Minibinder design against DNA-directed RNA polymerase subunit beta from Nocardia

Target sequence: MAARHSFLTYRETYGFPVTLTGRQVVLQVGTVGVVTMPEPVGSVVQNLLQPAQLAGPVFADPKAGRWVFLVDGVPGISPAQQVILGEVGVRIPARAEEIALPLLSESGTGPGDERRWLWPPGYELPQPGAFLAEVLGAARRFDLRERVRALSW

Starting binder sequence: SEELRKLAESLVEFFAELFDEADRNGVSDLPGLIETKVRFERKRPDVQKNPDFFEKIYPVFLEQYAKSQ

Co-folded model of the target and the binder:
């Protein structure tokens, strides 16, 4: 019931390429791109995205301890960029990968480990290049801070 | 110590912003730019008070730069 309602809303209201698989609504990565990262990294990224007017839909996946950002297409990355992103745990799912979306429930009574929107799905998807630039800047800072903290001082 | 923590955060932001600017503007001699900017940073009073600390963390910043090239 909730899954079918969510599926129709995602498809018809938001135009997301979704399928209904049992009790889950699954996004097909492609025309909508995805960037995921650990919650601490995601918090830093989100704080940088809002002033840059690049804040778009983001949901939490508590079971994975990750935040999931939607963008307007799959970002391309260079090998050098992949190194920095990998150091802090940022992943960019490939085309055709499937990402489970939060169920859209008015009650909000699911377990505390359910996926939930932090920034609603109705917001404009940011351009992948500009989004990635902000993520790279945040990742650089996060990595440098972690490396400095690892030094005994 | 609180002094060293503040110095570390200041240097993280300095290097991150330097690298952000280099990416944004395109730099033909990034190693030369880094050396020039770091020379000025070494003259900061708080760095001068803590030279061993600076030399301990500076290689960390260079390592990230090298990996991202």
């Amino acid at each position: 019931m909730a899954a079918r309602h969510s599926f129709l809303t995602y498809r018809e209201t938001y135009g997301f390429p979704v399928t209904l698989t049992g009790r889950q609504v699954v996004l097909q990565v492609g025309t909508v791109g995805v960037v995921t990262m650990p919650e601490p990294v995601g918090s830093v990224v989100q704080n940088l995205l809002q002033p840059a007017q690049l804040a778009g839909p983001v949901f939490a996946d508590p079971k994975a301890g990750r935040w999931v950002f939607l963008v307007d297409g799959v970002p391309g990355i260079s090998p050098a960029q992949q190194v920095i992103l990998g150091e802090v745990g940022v992943r960019i799912p490939a085309r055709a990968e499937e990402i489970a979306l939060p169920l859209l429930s008015e009650s909000g009574t699911g377990p505390g480990d359910e996926r939930r929107w932090l920034w609603p799905p109705g917001y404009e998807l940011p351009q992948p290049g500009a989004f990635l630039a902000e993520v790279l800047g945040a990742a650089r800072r996060f990595d440098l801070r972690e490396r400095v903290r690892a030094l005994s001082w | 110590s609180e002094e060293l923590r503040k110095l570390a955060e200041s240097l993280v932001e300095f290097f991150a912003e330097l690298f952000d600017e280099a990416d944004r503007n395109g730099v033909s001699d990034l190693p030369g730019l880094i050396e020039t900017k770091v020379r000025f940073e070494r003259k900061r009073p708080d760095v001068q008070k803590n030279p061993d600390f600076f030399e301990k963390i500076y290689p960390v910043f260079l390592e990230q730069y090298a990996k991202s090239q």

All structures and outcomes here are computed predictions, and none has been tested by experiment.

Trial 1. F61->Y ranks worse than the starting design. In the binder's fourth helix, F61 lies against the target's L144 and V148, and tyrosine keeps both contacts. The likely cost is the added hydroxyl, which gains no hydrogen bond to the target beside these nonpolar side chains. The starting design remains the baseline.

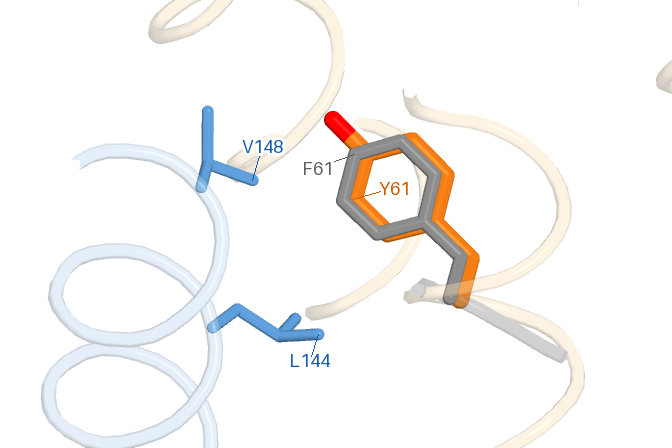
F61->Y beside the target's L144 and V148, with the old side chain in gray, the new one in orange and target residues in blue. The close-ups each come from a single predicted structure, whose polar contacts are dashed; the description keeps to bonds found in a majority of the models.

Trial 2. V12->I/E21->T is favored by the calculation. In the binder's first helix, V12 rests against the target's L144 and R145. Isoleucine, one carbon larger, also reaches V148, while the binder's F61 loses its contact there. Position 21 makes no lasting contact as either glutamate or threonine. Fuller nonpolar packing at position 12 is a plausible explanation, though the mutations are not tested separately. Both enter the baseline.

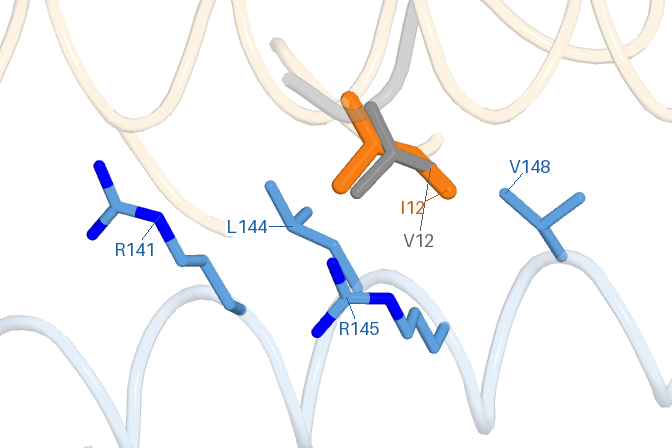
V12->I with the target's R141, L144, R145 and V148.

Trial 3. I12->Y/F19->P ranks far lower, and the model cannot place the binder reliably. In the baseline, I12 sits against the target's L144, R145 and V148, and F19 against R140. Tyrosine may be too bulky for the first site, and proline, which lacks a backbone NH, may disrupt the first helix. Either could be responsible, and neither is kept.

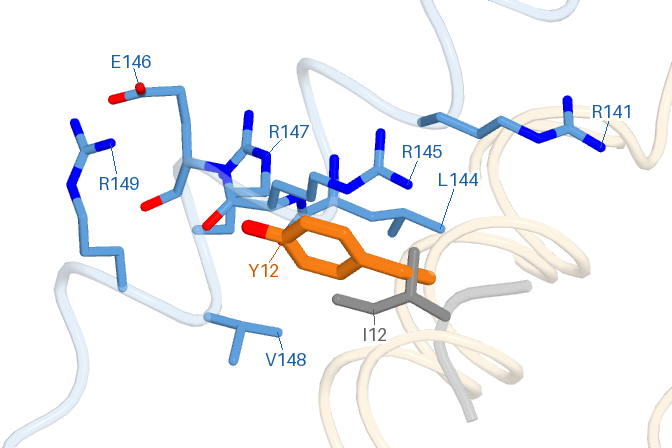
I12->Y, laid onto the baseline's pose, with the target's R141 and L144 through R149.

Trial 4. F19->M/V60->L is expected to give a stronger binder. Methionine preserves the contact that phenylalanine makes with the target's R140. In the fourth helix, leucine keeps valine's contacts with the target's R147 and L151 and adds V148, although the binder's K56 moves off L151. Leucine's longer reach and greater preference for helices could both help, but methionine may contribute too. The pair is carried forward.

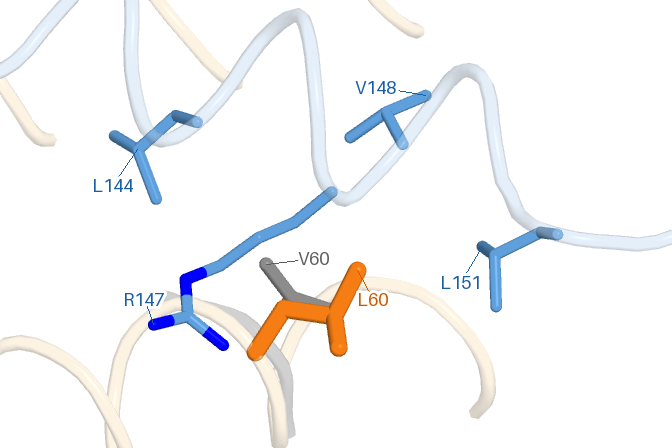
V60->L with the target's L144, R147, V148 and L151.

Trial 5. F61->M leaves the ranking about where it was. The binder's F61 now only grazes the target's L144, as does methionine, and E9 gains some packing against the target's R145. Together with the tyrosine result, this suggests that position 61 suits a nonpolar side chain without needing a ring. The baseline keeps F61.

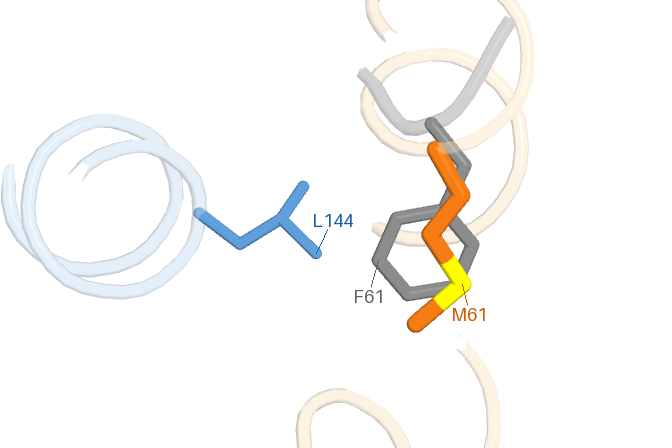
F61->M next to the target's L144.

Trial 6. L60->Y/Q64->H is strongly disfavored by the calculation. Tyrosine still meets the target's R147 and L151 but loses V148. In the baseline, Q64 hydrogen-bonds to the target's D143 and the backbone of R140 while lying against I84 and L144. Histidine keeps the D143 bond and touches R140 and L144, but gives up the backbone bond and I84. Rigid rings may fit these sites poorly, though the loss cannot be assigned to one mutation. Both are dropped.

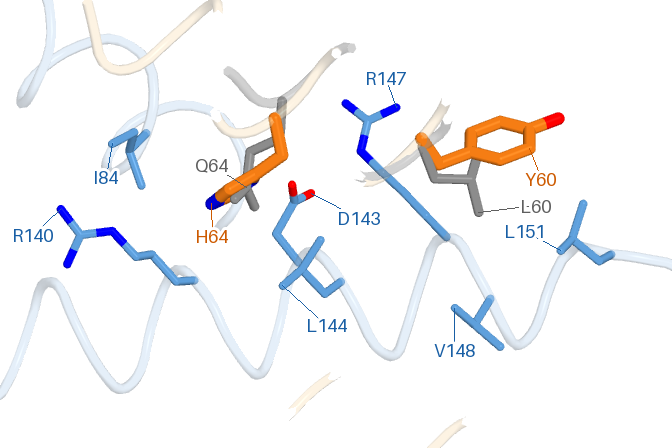
L60->Y/Q64->H with the target's I84, R140, D143, L144, R147, V148 and L151.

Trial 7. With Q64->N, the design ranks worse. Asparagine offers the same amide on a shorter side chain and still hydrogen-bonds to the target's R140 and D143, but the bond to the R140 backbone and the contact with I84 are gone. A new salt bridge from the binder's K67 to the target's D143 does not compensate. Glutamine's length seems to put the amide where it is most useful, and Q64 stays.

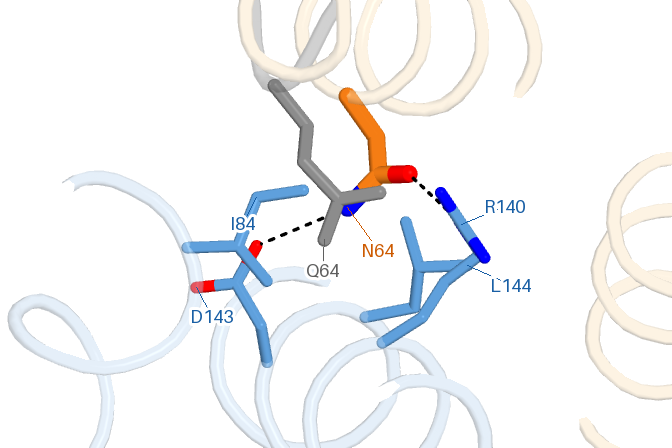
Q64->N among the target's I84, R140, D143 and L144.

Trial 8. E9->D/L60->K ranks much worse, with no dependable binding arrangement predicted. Aspartate shortens the first-helix side chain that forms a salt bridge with the target's R145. Lysine brings a positive charge to a site lined by the target's nonpolar V148 and L151 and its positive R147. That looks like the more serious mismatch, but this trial alone cannot separate them. The baseline is unchanged.

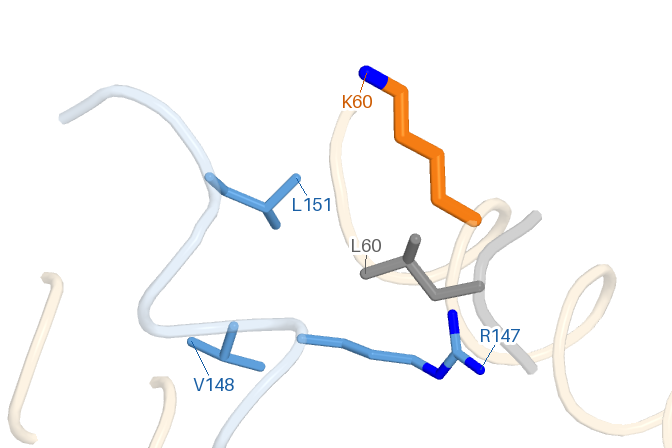
L60->K with the target's R147, V148 and L151.

Trial 9. A16->G ranks higher. In the first helix, alanine's methyl group rests against the target's R141, which glycine only brushes. Elsewhere, the binder's I12 gains contact with R141 and E9 packs against the target's R145, while D20 loses its salt bridge to the target's R140. Glycine usually destabilizes a helix, so the gain is unexpected. Removing the methyl may let the neighboring residues settle more closely against the target. G16 joins the baseline.

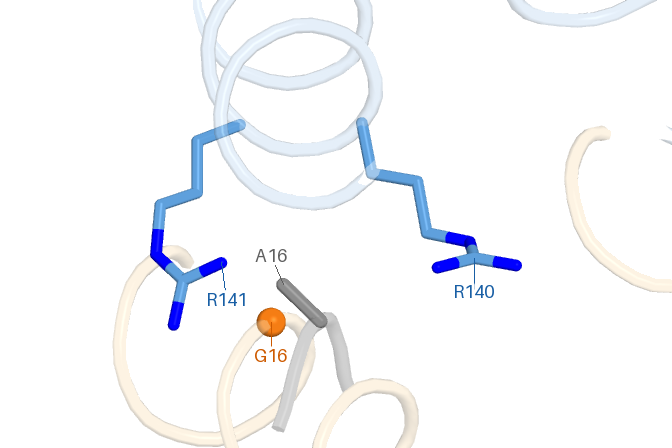
A16->G beside the target's R140 and R141.

Trial 10. E9->D/S68->T makes little difference to the ranking. Aspartate loses glutamate's salt bridge and packing with the target's R145, leaving only a faint contact. Near the end of the fourth helix, threonine trades serine's contact with the target's I84 for glancing ones with A80, V83 and I84, and the binder's Q64 picks up I84. The R145 salt bridge appears dispensable in this setting. Neither mutation is adopted.

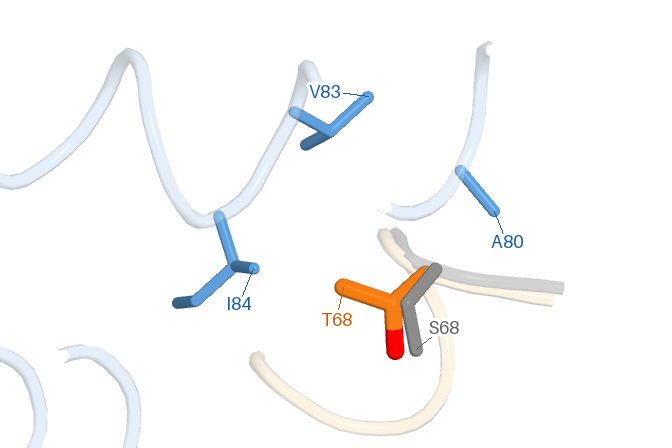
S68->T near the target's A80, V83 and I84.

Trial 11. S68->T alone ranks about level with the baseline. Threonine skims the target's A80 and I84, and the binder's Q64 again gains contact with I84. The extra methyl seems to redistribute packing without improving it. This also suggests that threonine was not masking a substantial cost of E9->D in the previous trial. S68 is retained.

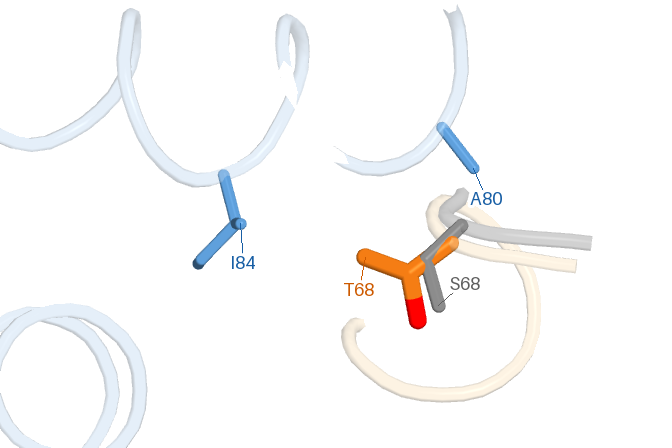
S68->T near the target's A80 and I84.

Trial 12. The calculation has no clear preference for or against E17->D/K67->R. Aspartate in the first helix keeps the salt bridge to the target's R141, and the binder's E13 adds packing there. Arginine in the fourth helix, like lysine, pairs with the target's E87 and sits near the like-charged R147, but it loses the contact with V83. Preserving the charges may be enough at these positions. The baseline stands.

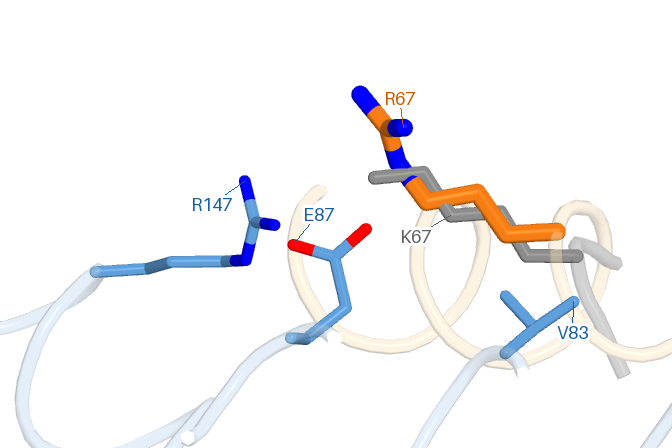
K67->R with the target's V83, E87 and R147.

Trial 13. V27->I is disfavored by the calculation. Position 27 lies in a binder loop, and neither side chain makes sustained contact with the target. Elsewhere, the binder's D20 regains its salt bridge to the target's R140, F61 meets L144 and Q64 meets I84. These gains do not explain the lower rank, which may reflect an effect on the binder's own fold. V27 stays.

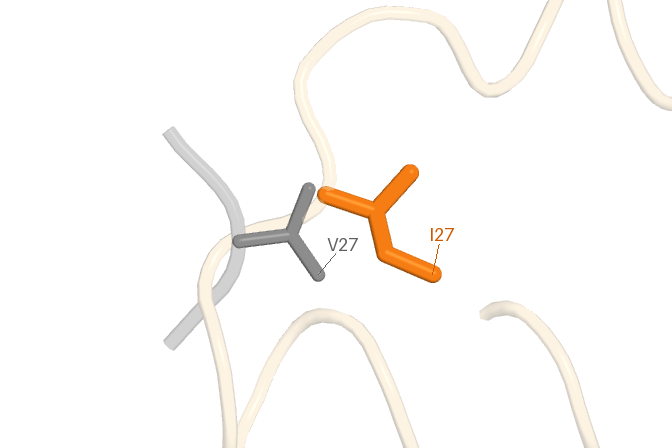
V27->I, with no target residue close enough to be drawn.

Trial 14. I12->A is expected to make a much weaker binder. Isoleucine spans the target's R141, L144, R145 and V148, whereas alanine reaches only L144. The surrounding contacts also shift: the binder's E9 switches from the target's R145 to R149, S68 leaves I84, and S1 and A8 make new contacts with W153. Isoleucine probably fills a space that helps seat the whole first helix, and it is kept.

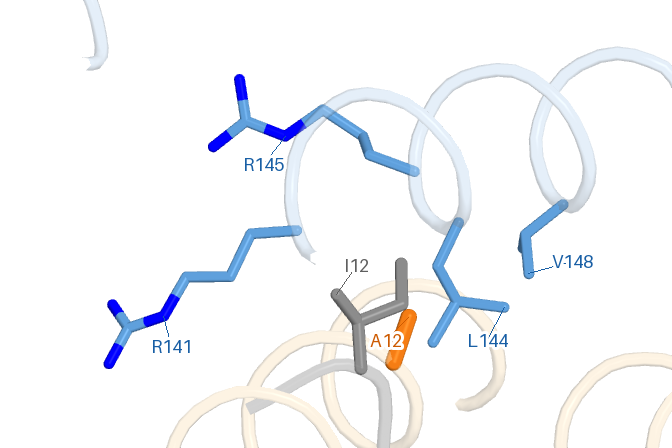
I12->A with the target's R141, L144, R145 and V148.

Trial 15. I57->V produces no appreciable change in rank. Both side chains reach from the fourth helix to the target's V148, so the carbon that valine lacks appears unnecessary for this contact. The baseline retains I57.

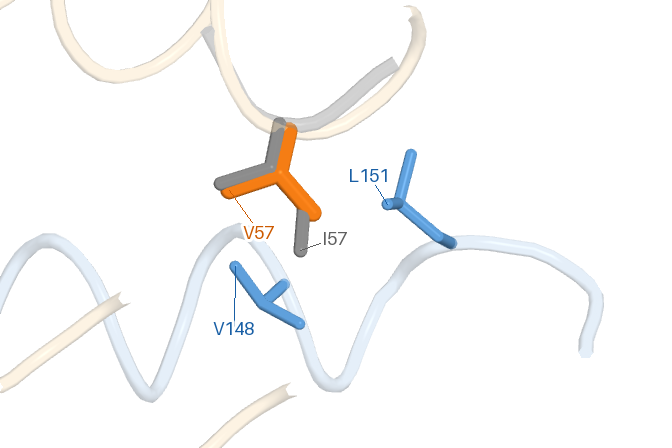
I57->V beside the target's V148 and L151.

Trial 16. K6->R/E9->D ranks much like the baseline. Position 6, in the first helix, stays clear of the target with either side chain. This time aspartate holds the salt bridge to the target's R145, though without glutamate's packing. Similar rankings with and without that bridge suggest that it contributes little. Neither mutation is carried forward.

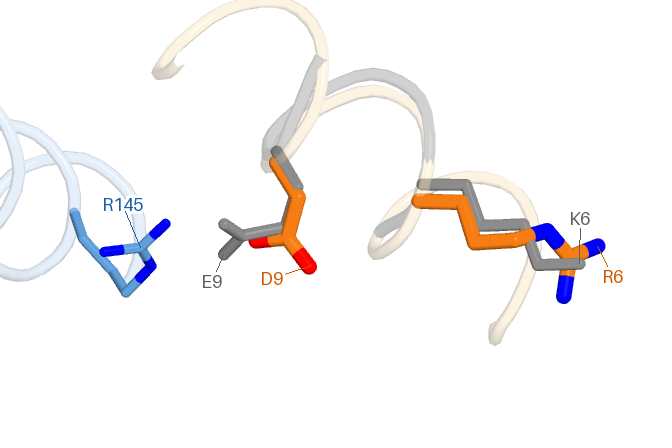
K6->R/E9->D with the target's R145.

Trial 17. Q64->V ranks lower. Valine makes broad contact with the target's R140, D143, L144 and R147, but its side chain cannot form glutamine's hydrogen bonds to D143 and the R140 backbone. New polar contacts, from the binder's K67 to D143 and S68 to R140, do not make up the difference. Every replacement tried at position 64 loses the backbone bond, which suggests that it matters. Glutamine remains.

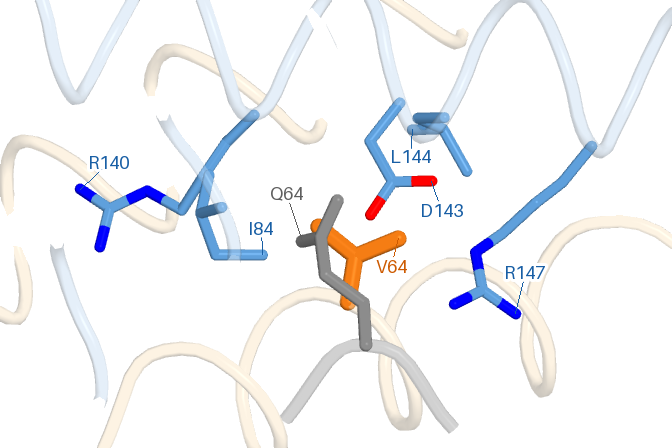
Q64->V with the target's I84, R140, D143, L144 and R147.

Trial 18. F15->M ranks far worse. Both side chains touch the target's L144 from the first helix. The binder's F61 and Q64 also gain contact with L144, and D20 pairs with the target's R140, while S68 loses I84. These changes do not account for so large a drop. The rigid ring may support the binder's core or shape the interface in a way flexible methionine cannot. F15 is kept.

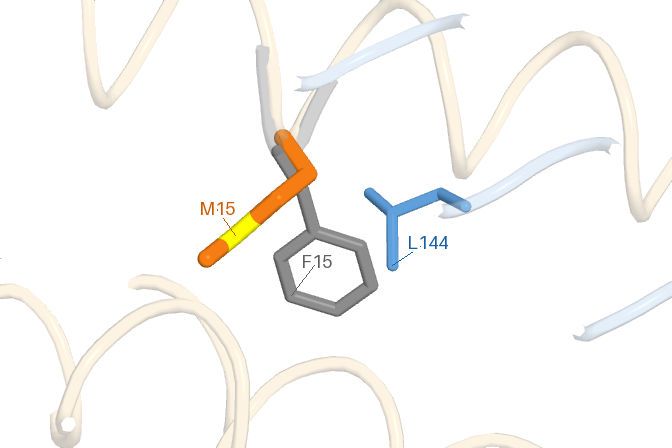
F15->M against the target's L144.

Trial 19. E9->D/K56->F is predicted to weaken binding. In the fourth helix, phenylalanine keeps lysine's contact with W153 and adds L151, both in the loop that ends the target chain. Aspartate disengages from the target's R145, and the binder's F15 loses L144, despite gains for E13, D20 and Q64. Since E9->D is tolerated in trials 10 and 16, phenylalanine is the likelier cause, although it is not tested alone. Both mutations are discarded.

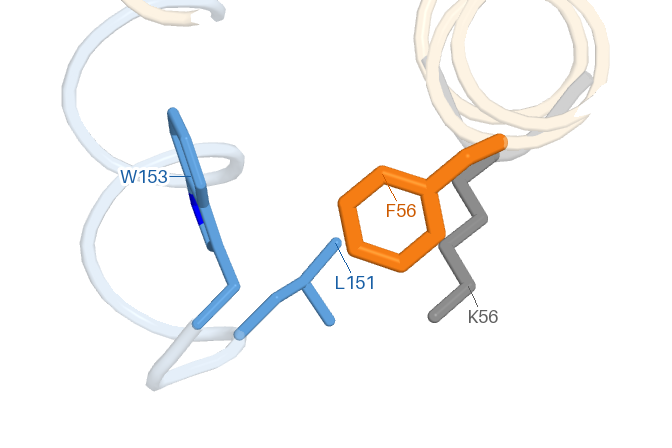
K56->F beside the target's L151 and W153.

The best design overall is the baseline from trial 9, carrying V12->I/A16->G/F19->M/E21->T/V60->L. It ranks far higher than the starting design, and its interface is predicted with confidence.

Final binder sequence: SEELRKLAESLIEFFGELMDTADRNGVSDLPGLIETKVRFERKRPDVQKNPDFFEKIYPLFLEQYAKSQ

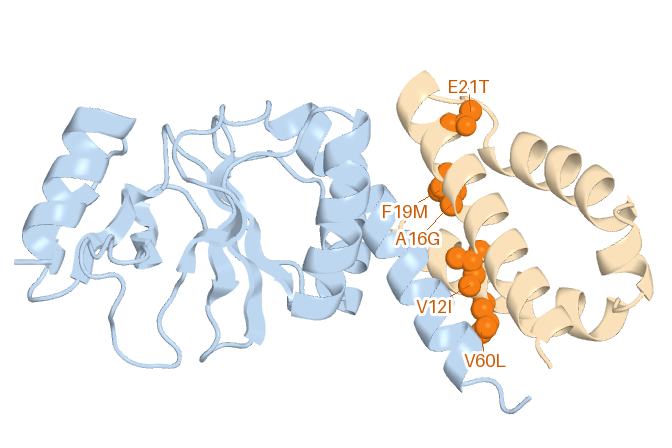
The final complex, with the target in pale blue, the binder in pale orange and the side chains that differ from the start as orange spheres.

The predictions favor a binder whose first and fourth helices cover the target's L144, V148 and L151 with well-fitted nonpolar side chains. The clearest preferences are for isoleucine at binder position 12, where alanine appears too small, and phenylalanine at 15. Leucine at 60 and methionine at 19 are favored as a pair, and glycine is preferred to alanine at 16, facing the target's R141. Position 57 accepts valine and 61 accepts methionine. The binder's L4, F53 and K56 cover the target's W153.

Among polar contacts, the calculation favors glutamine at binder position 64, reaching both the target's D143 and the backbone of R140. Acidic residues at binder positions 9, 13, 17, 20 and 23 face the target's R140, R141 and R145, and a basic residue at 67 pairs with E87. The charged positions tested with like-for-like swaps appear forgiving, and extra salt bridges do not reliably raise the rank.

The predictions argue against shortening or removing the amide at binder position 64, adding a hydroxyl at 61 and putting isoleucine at loop position 27. Tyrosine at 12 or 60, lysine at 60, proline at 19, histidine at 64 and phenylalanine at 56 also warrant caution, although each is disfavored only in combination with another mutation.